Scientist: The target is an acylphosphatase from Ferroplasma: MSTVKFVFHGTVQGIGFRAHVKKKAMELGIKGWVKNNQDGSVSAVFSGDEEMISIMDGYCRKIPLAELSSVESMPADDANFDSFEIIRD

The starting binder is a nanobody: QVQLQESGGGLVQPGGSLRLSCAASGFNINRLWMNWVRQAPGEGREWVSSILGVLGLTYYADSVKGRFTIARDNVKNTLYLLMDSLKSDDTAVYYCARSVYFPRYRTGNIDSWGQGTQVTVSS

The predicted pose of the binder on its target:
Amino acid sequence: MSTVKFVFHGTVQGIGFRAHVKKKAMELGIKGWVKNNQDGSVSAVFSGDEEMISIMDGYCRKIPLAELSSVESMPADDANFDSFEIIRD
Amino acid sequence: QVQLQESGGGLVQPGGSLRLSCAASGFNINRLWMNWVRQAPGEGREWVSSILGVLGLTYYADSVKGRFTIARDNVKNTLYLLMDSLKSDDTAVYYCARSVYFPRYRTGNIDSWGQGTQVTVSS
Repeated sequence: MSTVKFVFHGTVQGIGFRAHVKKKAMELGIKGWVKNNQDGSVSAVFSGDEEMISIMDGYCRKIPLAELSSVESMPADDANFDSFEIIRD
Repeated sequence: QVQLQESGGGLVQPGGSLRLSCAASGFNINRLWMNWVRQAPGEGREWVSSILGVLGLTYYADSVKGRFTIARDNVKNTLYLLMDSLKSDDTAVYYCARSVYFPRYRTGNIDSWGQGTQVTVSS
């Protein structure tokens, strides 16, 4: 069980990115959240099995219409997530 | 227990070829990022290549693109690095490594390393 934070840069907002992420996270049993940031990037926290997080990371790089210019990845503090949610402003 | 063991290094002339192998045990190499990282004498570790096998994703450092190929054999649970057109700048210890996420920008996030295999390219 691991928790990792990602920040996806590039063409990632307005293309259904967060919806694709949520759908895949639910398929993989990943908990956490995803949100649009004001600077145009997307942040996410994925909590789950290491193999599922690896697959999620790879999946995000293949989301239709997305064009990733860079991705930041860092360990995050564990939290008790019950679900995977899109966080809206 | 996660174990990674590299082999196939050696001495080769410029322009030559080598195939490195990494036998893995304790996990399925197809479902995690598998990486090659190298360290030249007196230098830091340099990311070389990564594969996420289950999704068919492969990535290469610019310095090796077109010359090196990352591959795996899921039956043998073994990672490979096929190195062609070797240059003296490729001289390094080559490490097999696994990671939860793609490590191109931060090799410090790699959680398991092999012992390394020496590749020496000299005339």

Where do they meet?

Colleague: The site spans a helical stretch of the target, from Glu50 to Lys62, and a strand patch including Val4, Phe6 and Ser73. All three binder CDR loops meet the helical part, and CDR3 also reaches the strands. Numbering is sequential along each chain, with no antibody scheme. Every structure and binding effect here is computed rather than measured.

Scientist: The start is our baseline. Binder Phe102 lies against target Arg61 and hydrogen-bonds through its backbone to target Asp57, while binder Tyr105 has no steady partner. Suppose Phe102Leu + Tyr105Phe were present. Would this become a poorer binder?

Colleague: Yes, a far poorer one in the prediction, with no reliable placement on the target. Leucine may be a poor replacement for a flat ring against arginine, though the two substitutions aren't separated.

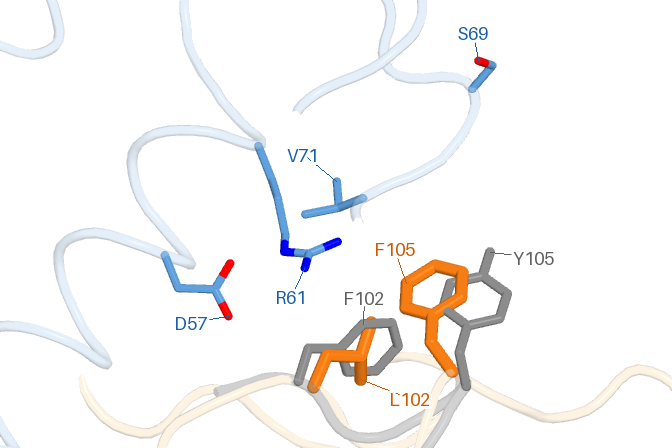
Phe102Leu + Tyr105Phe overlaid on the baseline pose, with old side chains gray, new ones orange, and target Asp57, Arg61, Ser69 and Val71 blue. Here and below, any dashes link polar atoms that lie close in one sampled model; a bond that most other predictions lack is treated as absent in the text.

Scientist: Binder Leu55 touches target Gly58, with a backbone hydrogen bond to Lys62, and binder Tyr101 covers target Val4, Phe6 and Ser73. Would Leu55Ala + Tyr101Phe disrupt binding?

Colleague: Yes, predicted binding is severely disrupted, and no dependable complex emerges. The loss of leucine's bulk, tyrosine's hydroxyl or both could be responsible.

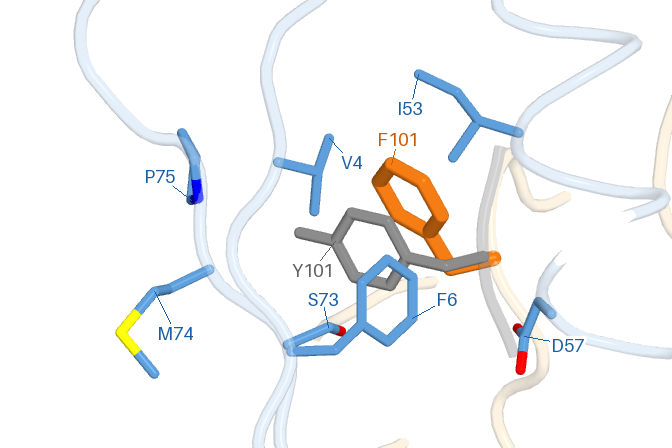
Tyr101Phe with target Val4, Phe6, Ile53, Asp57, Ser73, Met74 and Pro75.

Scientist: Binder Arg31 rests on target Glu51 and forms a salt bridge with it, while binder Tyr101 sits on the strands. Briefly: Arg31Leu + Tyr101His and binding?

Colleague: The pair is predicted to impair it greatly, leaving the binder's position uncertain. Leucine cannot form the salt bridge, and the smaller, more polar histidine may cover the hydrophobic patch poorly. Neither can be blamed alone.

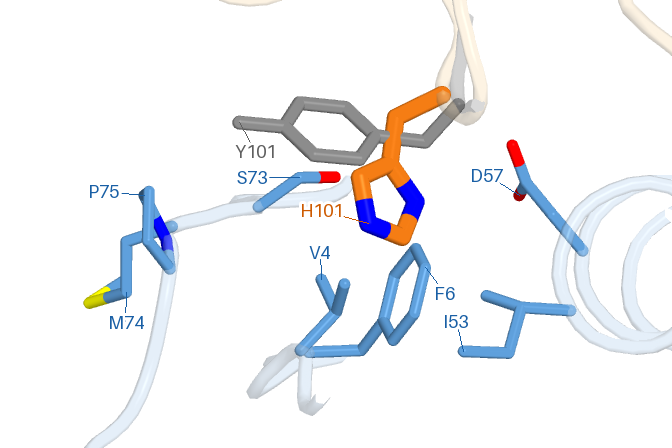
Tyr101His overlaid on the baseline pose, with target Val4, Phe6, Ile53, Asp57, Ser73, Met74 and Pro75.

Scientist: Binder Trp33 lies across target Ser54, Asp57 and Arg61, hydrogen-bonding to the aspartate. Binder Asn109 only grazes target Ser73 and Pro75. Does Trp33Gln + Asn109Tyr strengthen or weaken the complex?

Colleague: It weakens the modelled complex sharply, and no clear arrangement remains. Glutamine can donate a hydrogen bond, but probably cannot replace the broad packing surface of the indole ring. The added tyrosine may contribute too.

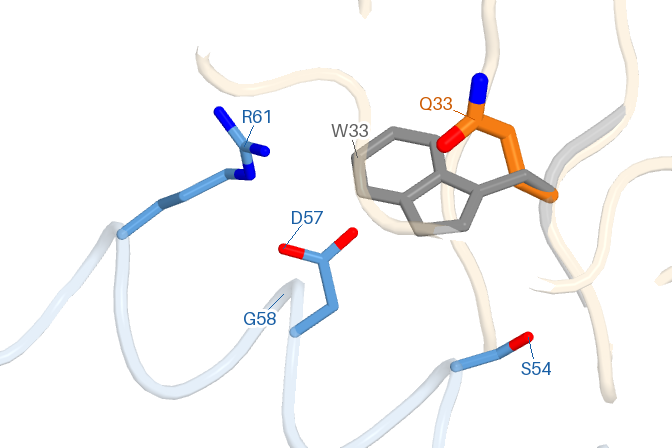
Trp33Gln overlaid on the baseline pose, with target Ser54, Asp57, Gly58 and Arg61.

Scientist: Binder Leu32 contacts target Glu50 and Glu51. Binder Val100 meets target Glu50 and Ile53, its backbone hydrogen-bonding to Ser54. Is the Leu32Phe + Val100Ala variant predicted to strengthen or weaken binding?

Colleague: To weaken it greatly, without a trustworthy pose. Enlarging one side chain and shrinking the other may spoil the fit around target Glu50.

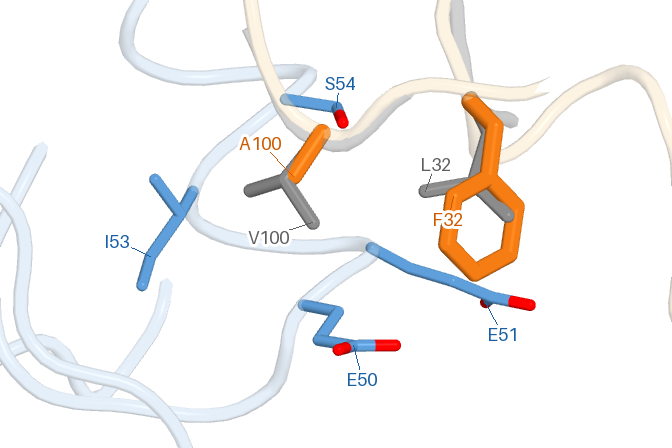
Leu32Phe + Val100Ala overlaid on the baseline pose, with target Glu50, Glu51, Ile53 and Ser54.

Scientist: Binder Tyr59 brushes target Arg61, and binder Tyr101 occupies the strand patch. Suppose Tyr59Ser + Tyr101Trp were present. Would the binder be poorer?

Colleague: Yes, it is expected to be much poorer, and it cannot be placed with confidence. Tryptophan may be too bulky for the patch, although losing the ring at binder position 59 could also matter.

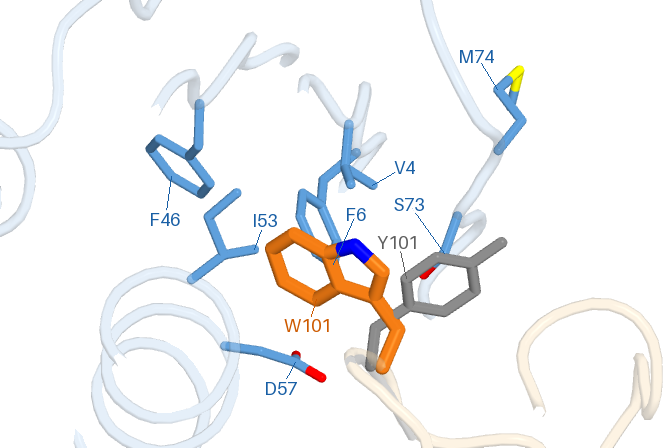
Tyr101Trp overlaid on the baseline pose, with target Val4, Phe6, Phe46, Ile53, Asp57, Ser73 and Met74.

Scientist: Binder Tyr59 and Ser99 make only glancing contact, with target Arg61 and Ser54 respectively. Would Tyr59Trp + Ser99Asn disrupt binding?

Colleague: Yes, computed binding is badly disrupted, with no settled pose. Such faint contacts don't explain so large a loss.

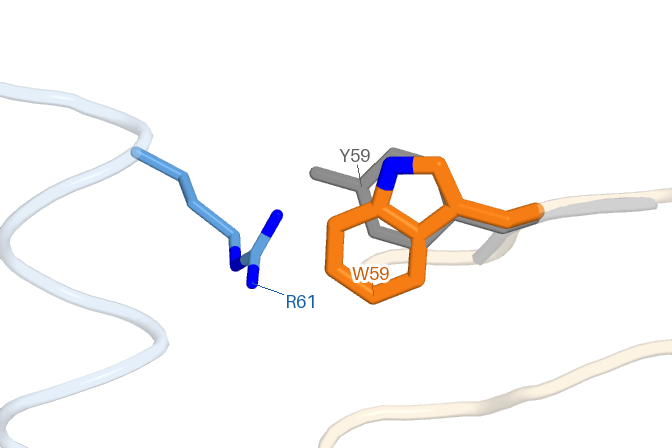
Tyr59Trp overlaid on the baseline pose, with target Arg61.

Scientist: Binder Tyr101 meets target Val4, Phe6 and Ser73, whereas binder Tyr105 makes no lasting contact. Briefly: Tyr101His + Tyr105Val and binding?

Colleague: Predicted binding is heavily impaired, and the geometry is unresolved. Both variants with histidine here fare badly, which suggests it suits the patch poorly, but each carries another substitution.

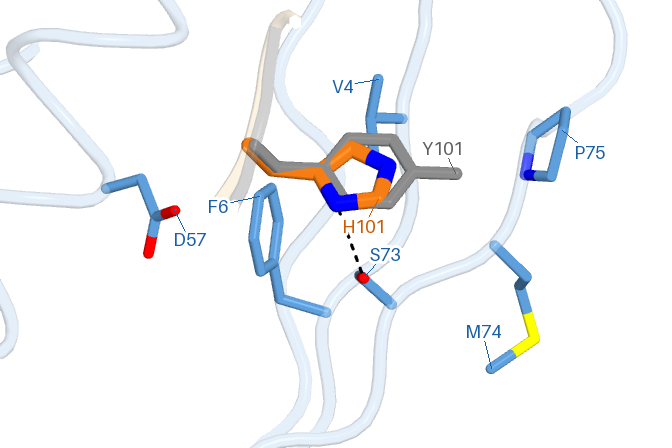
Tyr101His with target Val4, Phe6, Asp57, Ser73, Met74 and Pro75.

Scientist: Binder Asn28 skims target Glu51, and binder Val54 leans on target Ile55. Does Asn28His + Val54Leu strengthen or weaken the complex?

Colleague: It greatly weakens the predicted complex, which has no convincing arrangement. Leucine is hydrophobic like valine but longer and differently branched, so shape may matter here, unless the histidine is responsible. The start remains the baseline.

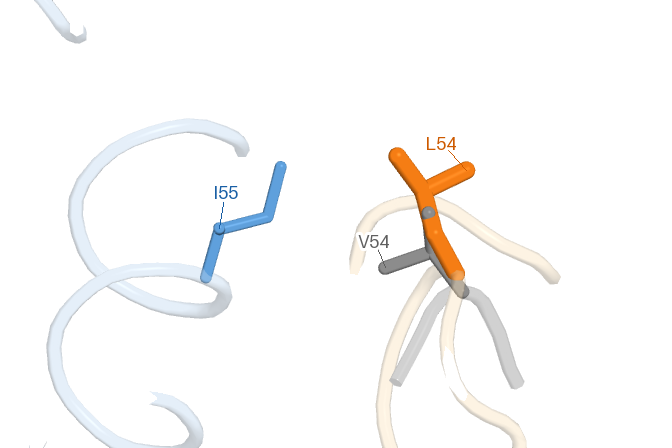
Val54Leu overlaid on the baseline pose, with target Ile55.

Scientist: Binder Arg31 has its packing and salt bridge with target Glu51, and binder Pro103 has no regular target contact. Is Arg31Tyr + Pro103Val predicted to strengthen or weaken binding?

Colleague: To strengthen it greatly, and this becomes the baseline. Binder Tyr31 still lies against target Glu51, so the salt bridge appears dispensable. Binder Val103 gains no steady contact. The ring may pack better along the glutamate, or removing proline's backbone constraint may help CDR3 settle.

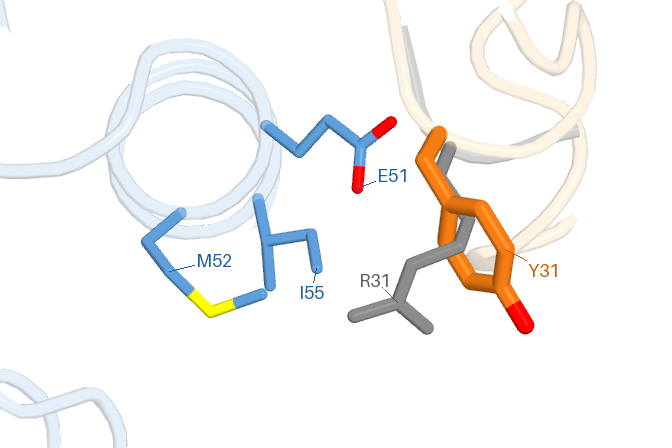
Arg31Tyr with target Glu51, Met52 and Ile55.

Scientist: In this baseline, binder Leu55 touches target Gly58, while binder Val100 contacts target Glu50 and Ile53 and hydrogen-bonds to Ser54. Suppose Leu55Asn + Val100Tyr were present. Would the binder be poorer?

Colleague: Yes, far poorer by prediction. Binder Asn55 keeps the contact and adds a backbone hydrogen bond to target Lys62. Binder Tyr100 adds a backbone-to-backbone bond with target Ser54 but leaves Ile53. Elsewhere, binder Leu32 and Arg98 lose their packing and salt bridge with target Glu50, and binder Val54 loses target Ile55. The large ring may displace its neighbours, costing more than the hydrogen bonds return.

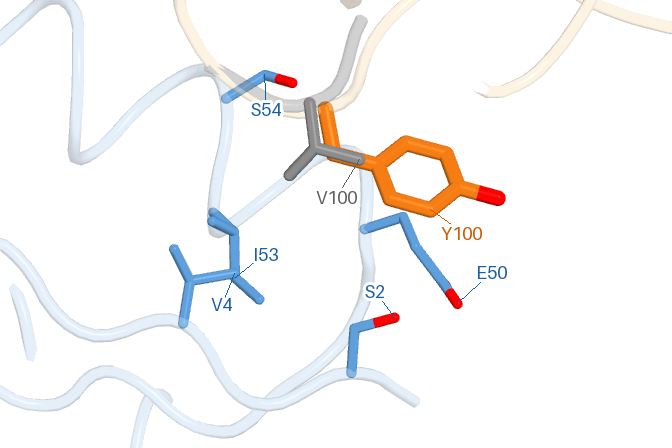
Val100Tyr with target Ser2, Val4, Glu50, Ile53 and Ser54.

Scientist: Binder Leu52 rests on target Ser54, and binder Asp111 is close to another negative charge, target Glu50. Would Leu52Ile + Asp111Ser disrupt binding?

Colleague: Yes, modelled binding is weaker. Binder Ile52 keeps the contact, Ser111 removes the like-charge pairing without finding a partner, and binder Leu55 gains target Ile55. That all sounds harmless or helpful, so the contacts don't account for the result.

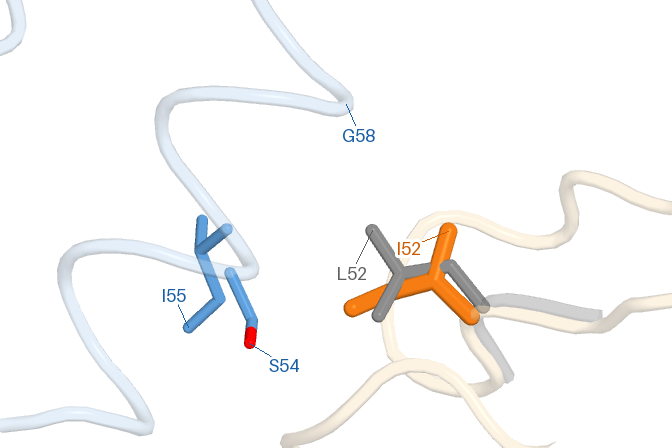
Leu52Ile with target Ser54, Ile55 and Gly58.

Scientist: Binder Tyr101 still covers target Val4, Phe6 and Ser73, and binder Arg106 has no consistent partner. Briefly: Tyr101Thr + Arg106Lys and binding?

Colleague: The pair improves predicted binding and joins the baseline. Binder Thr101 gives up target Val4, keeps Phe6 and Ser73, and hydrogen-bonds to that serine. Binder Lys106 makes no steady contact, and binder Trp33 loses target Ser54. Threonine's methyl and hydroxyl may suit this partly hydrophobic, partly polar patch, though lysine could share the credit.

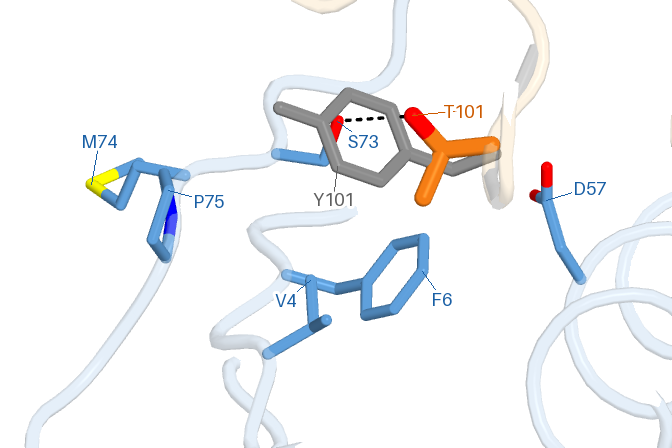
Tyr101Thr with target Val4, Phe6, Asp57, Ser73, Met74 and Pro75.

Scientist: Binder Asn109 now hydrogen-bonds to the side chain and backbone of target Ser73, and binder Phe102 still engages target Asp57 and Arg61. Does Phe102Ala + Asn109Tyr strengthen or weaken the complex?

Colleague: It weakens the computed complex by a wide margin. Binder Ala102 retains the backbone bond to target Asp57 but loses Arg61. Binder Tyr109 trades the hydrogen bonds for packing against target Met74 and Pro75. Either loss could explain the drop.

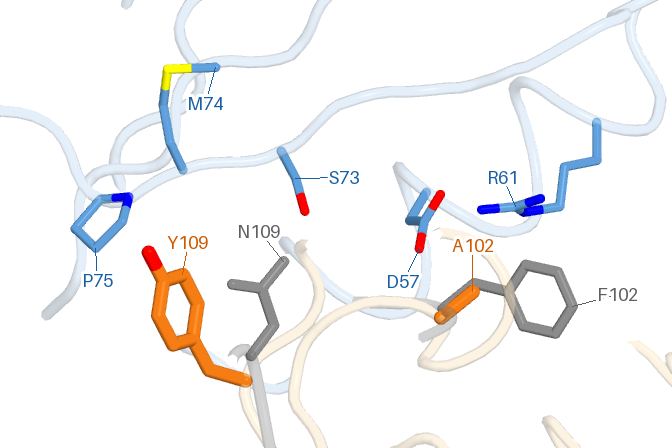
Phe102Ala + Asn109Tyr with target Asp57, Arg61, Ser73, Met74 and Pro75.

Scientist: Binder Trp33 lies on target Asp57 and Arg61, hydrogen-bonding to the former, and binder Asn109 bonds to target Ser73. Is Trp33Glu + Asn109Tyr predicted to strengthen or weaken binding?

Colleague: To weaken it severely, with no credible placement. Glutamate removes the ring and would put negative charge beside target Asp57, which is probably unfavorable. However, every variant replacing this tryptophan also carries Asn109Tyr, so their effects are entangled.

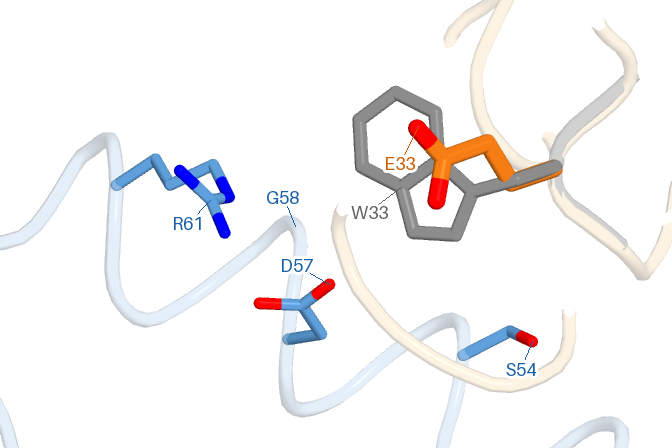
Trp33Glu overlaid on the baseline pose, with target Ser54, Asp57, Gly58 and Arg61.

Scientist: Binder Val100 meets target Glu50, Ile53 and Ser54, while binder Thr101 touches target Phe6 and hydrogen-bonds to Ser73. Would Val100Ile + Thr101Tyr disrupt binding?

Colleague: Yes, binding is expected to weaken. Binder Ile100 keeps valine's contacts, binder Tyr101 regains target Val4 but lacks the hydrogen bond, and binder Leu55 picks up target Ile55. The lost bond or isoleucine's extra bulk may be the cost.

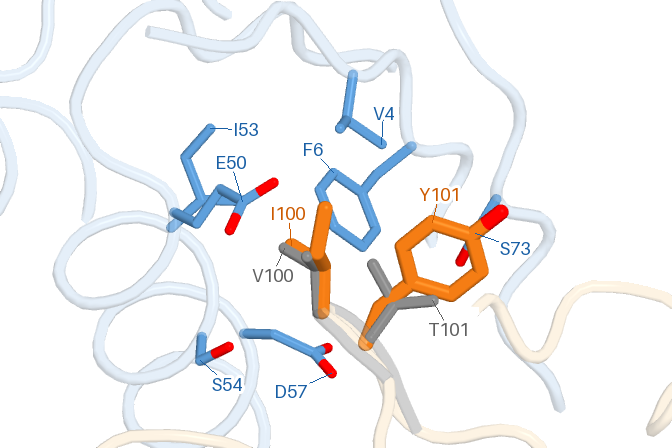
Val100Ile + Thr101Tyr with target Val4, Phe6, Glu50, Ile53, Ser54, Asp57 and Ser73.

Scientist: So the baseline keeps Thr101 against target Phe6 and Ser73, and its Tyr105 still has no stable contact. Briefly: Thr101Tyr + Tyr105Gly and binding?

Colleague: The pair is predicted to improve it, and both are kept. Binder Tyr101 lacks threonine's hydrogen bond but spreads over target Val4, Phe6, Ser73 and now Met74, while binder Trp33 regains target Ser54. Binder Gly105 has no steady partner. Since the same tyrosine fares worse alongside Val100Ile, context seems to matter. Perhaps glycine's flexibility lets CDR3 seat the ring more fully.

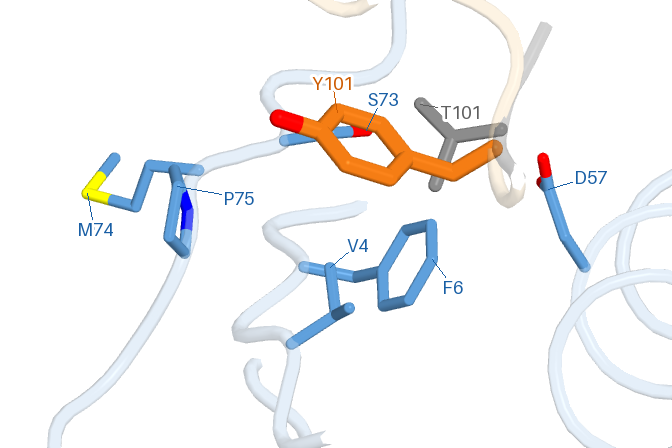
Thr101Tyr with target Val4, Phe6, Asp57, Ser73, Met74 and Pro75.

Scientist: Which design is best overall?

Colleague: That variant, whose sequence is: QVQLQESGGGLVQPGGSLRLSCAASGFNINYLWMNWVRQAPGEGREWVSSILGVLGLTYYADSVKGRFTIARDNVKNTLYLLMDSLKSDDTAVYYCARSVYFVRGKTGNIDSWGQGTQVTVSS

It differs from the start by Arg31Tyr + Pro103Val + Tyr105Gly + Arg106Lys, with position 101 back at tyrosine. It is predicted to bind far better, with a confidently modelled interface. Of the changed residues, only Tyr31 steadily touches the target.

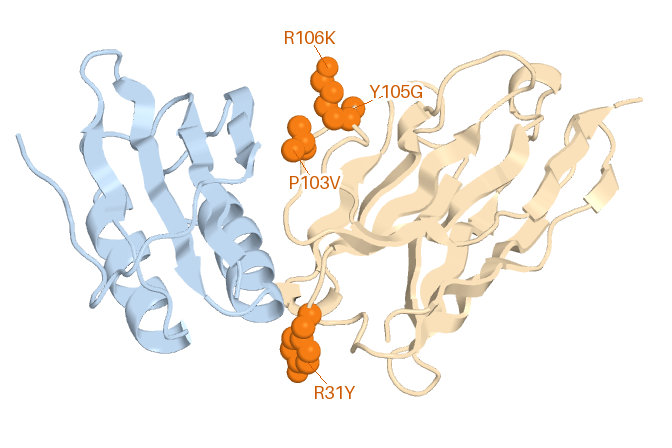
The whole final complex, with the target pale blue, the binder pale orange and side chains that differ from the start as orange spheres.

Scientist: What does this target want from a binder?

Colleague: Along the helical stretch, the predictions favor aromatic binder residues: Tyr31 on target Glu51, Trp33 across target Ser54, Asp57 and Arg61, and Phe102 on that same arginine. The tryptophan and the phenylalanine's backbone both hydrogen-bond to target Asp57. Binder leucines 32, 52, 55 and 57 supply further packing, compact Val100 fits against target Glu50 and Ile53, and binder Arg98 pairs with that glutamate.

On the strands, they favor tyrosine or threonine at binder position 101, depending on the rest of CDR3, where Val103, Gly105 and Lys106 may help indirectly. They disfavor variants with histidine, phenylalanine or tryptophan at 101, a smaller or larger residue at 100, no ring at 33 or 102, or tyrosine at 109. Because the substitutions come in pairs, each preference is an inference, and an extra hydrogen bond or a relieved charge repulsion does not guarantee better predicted binding.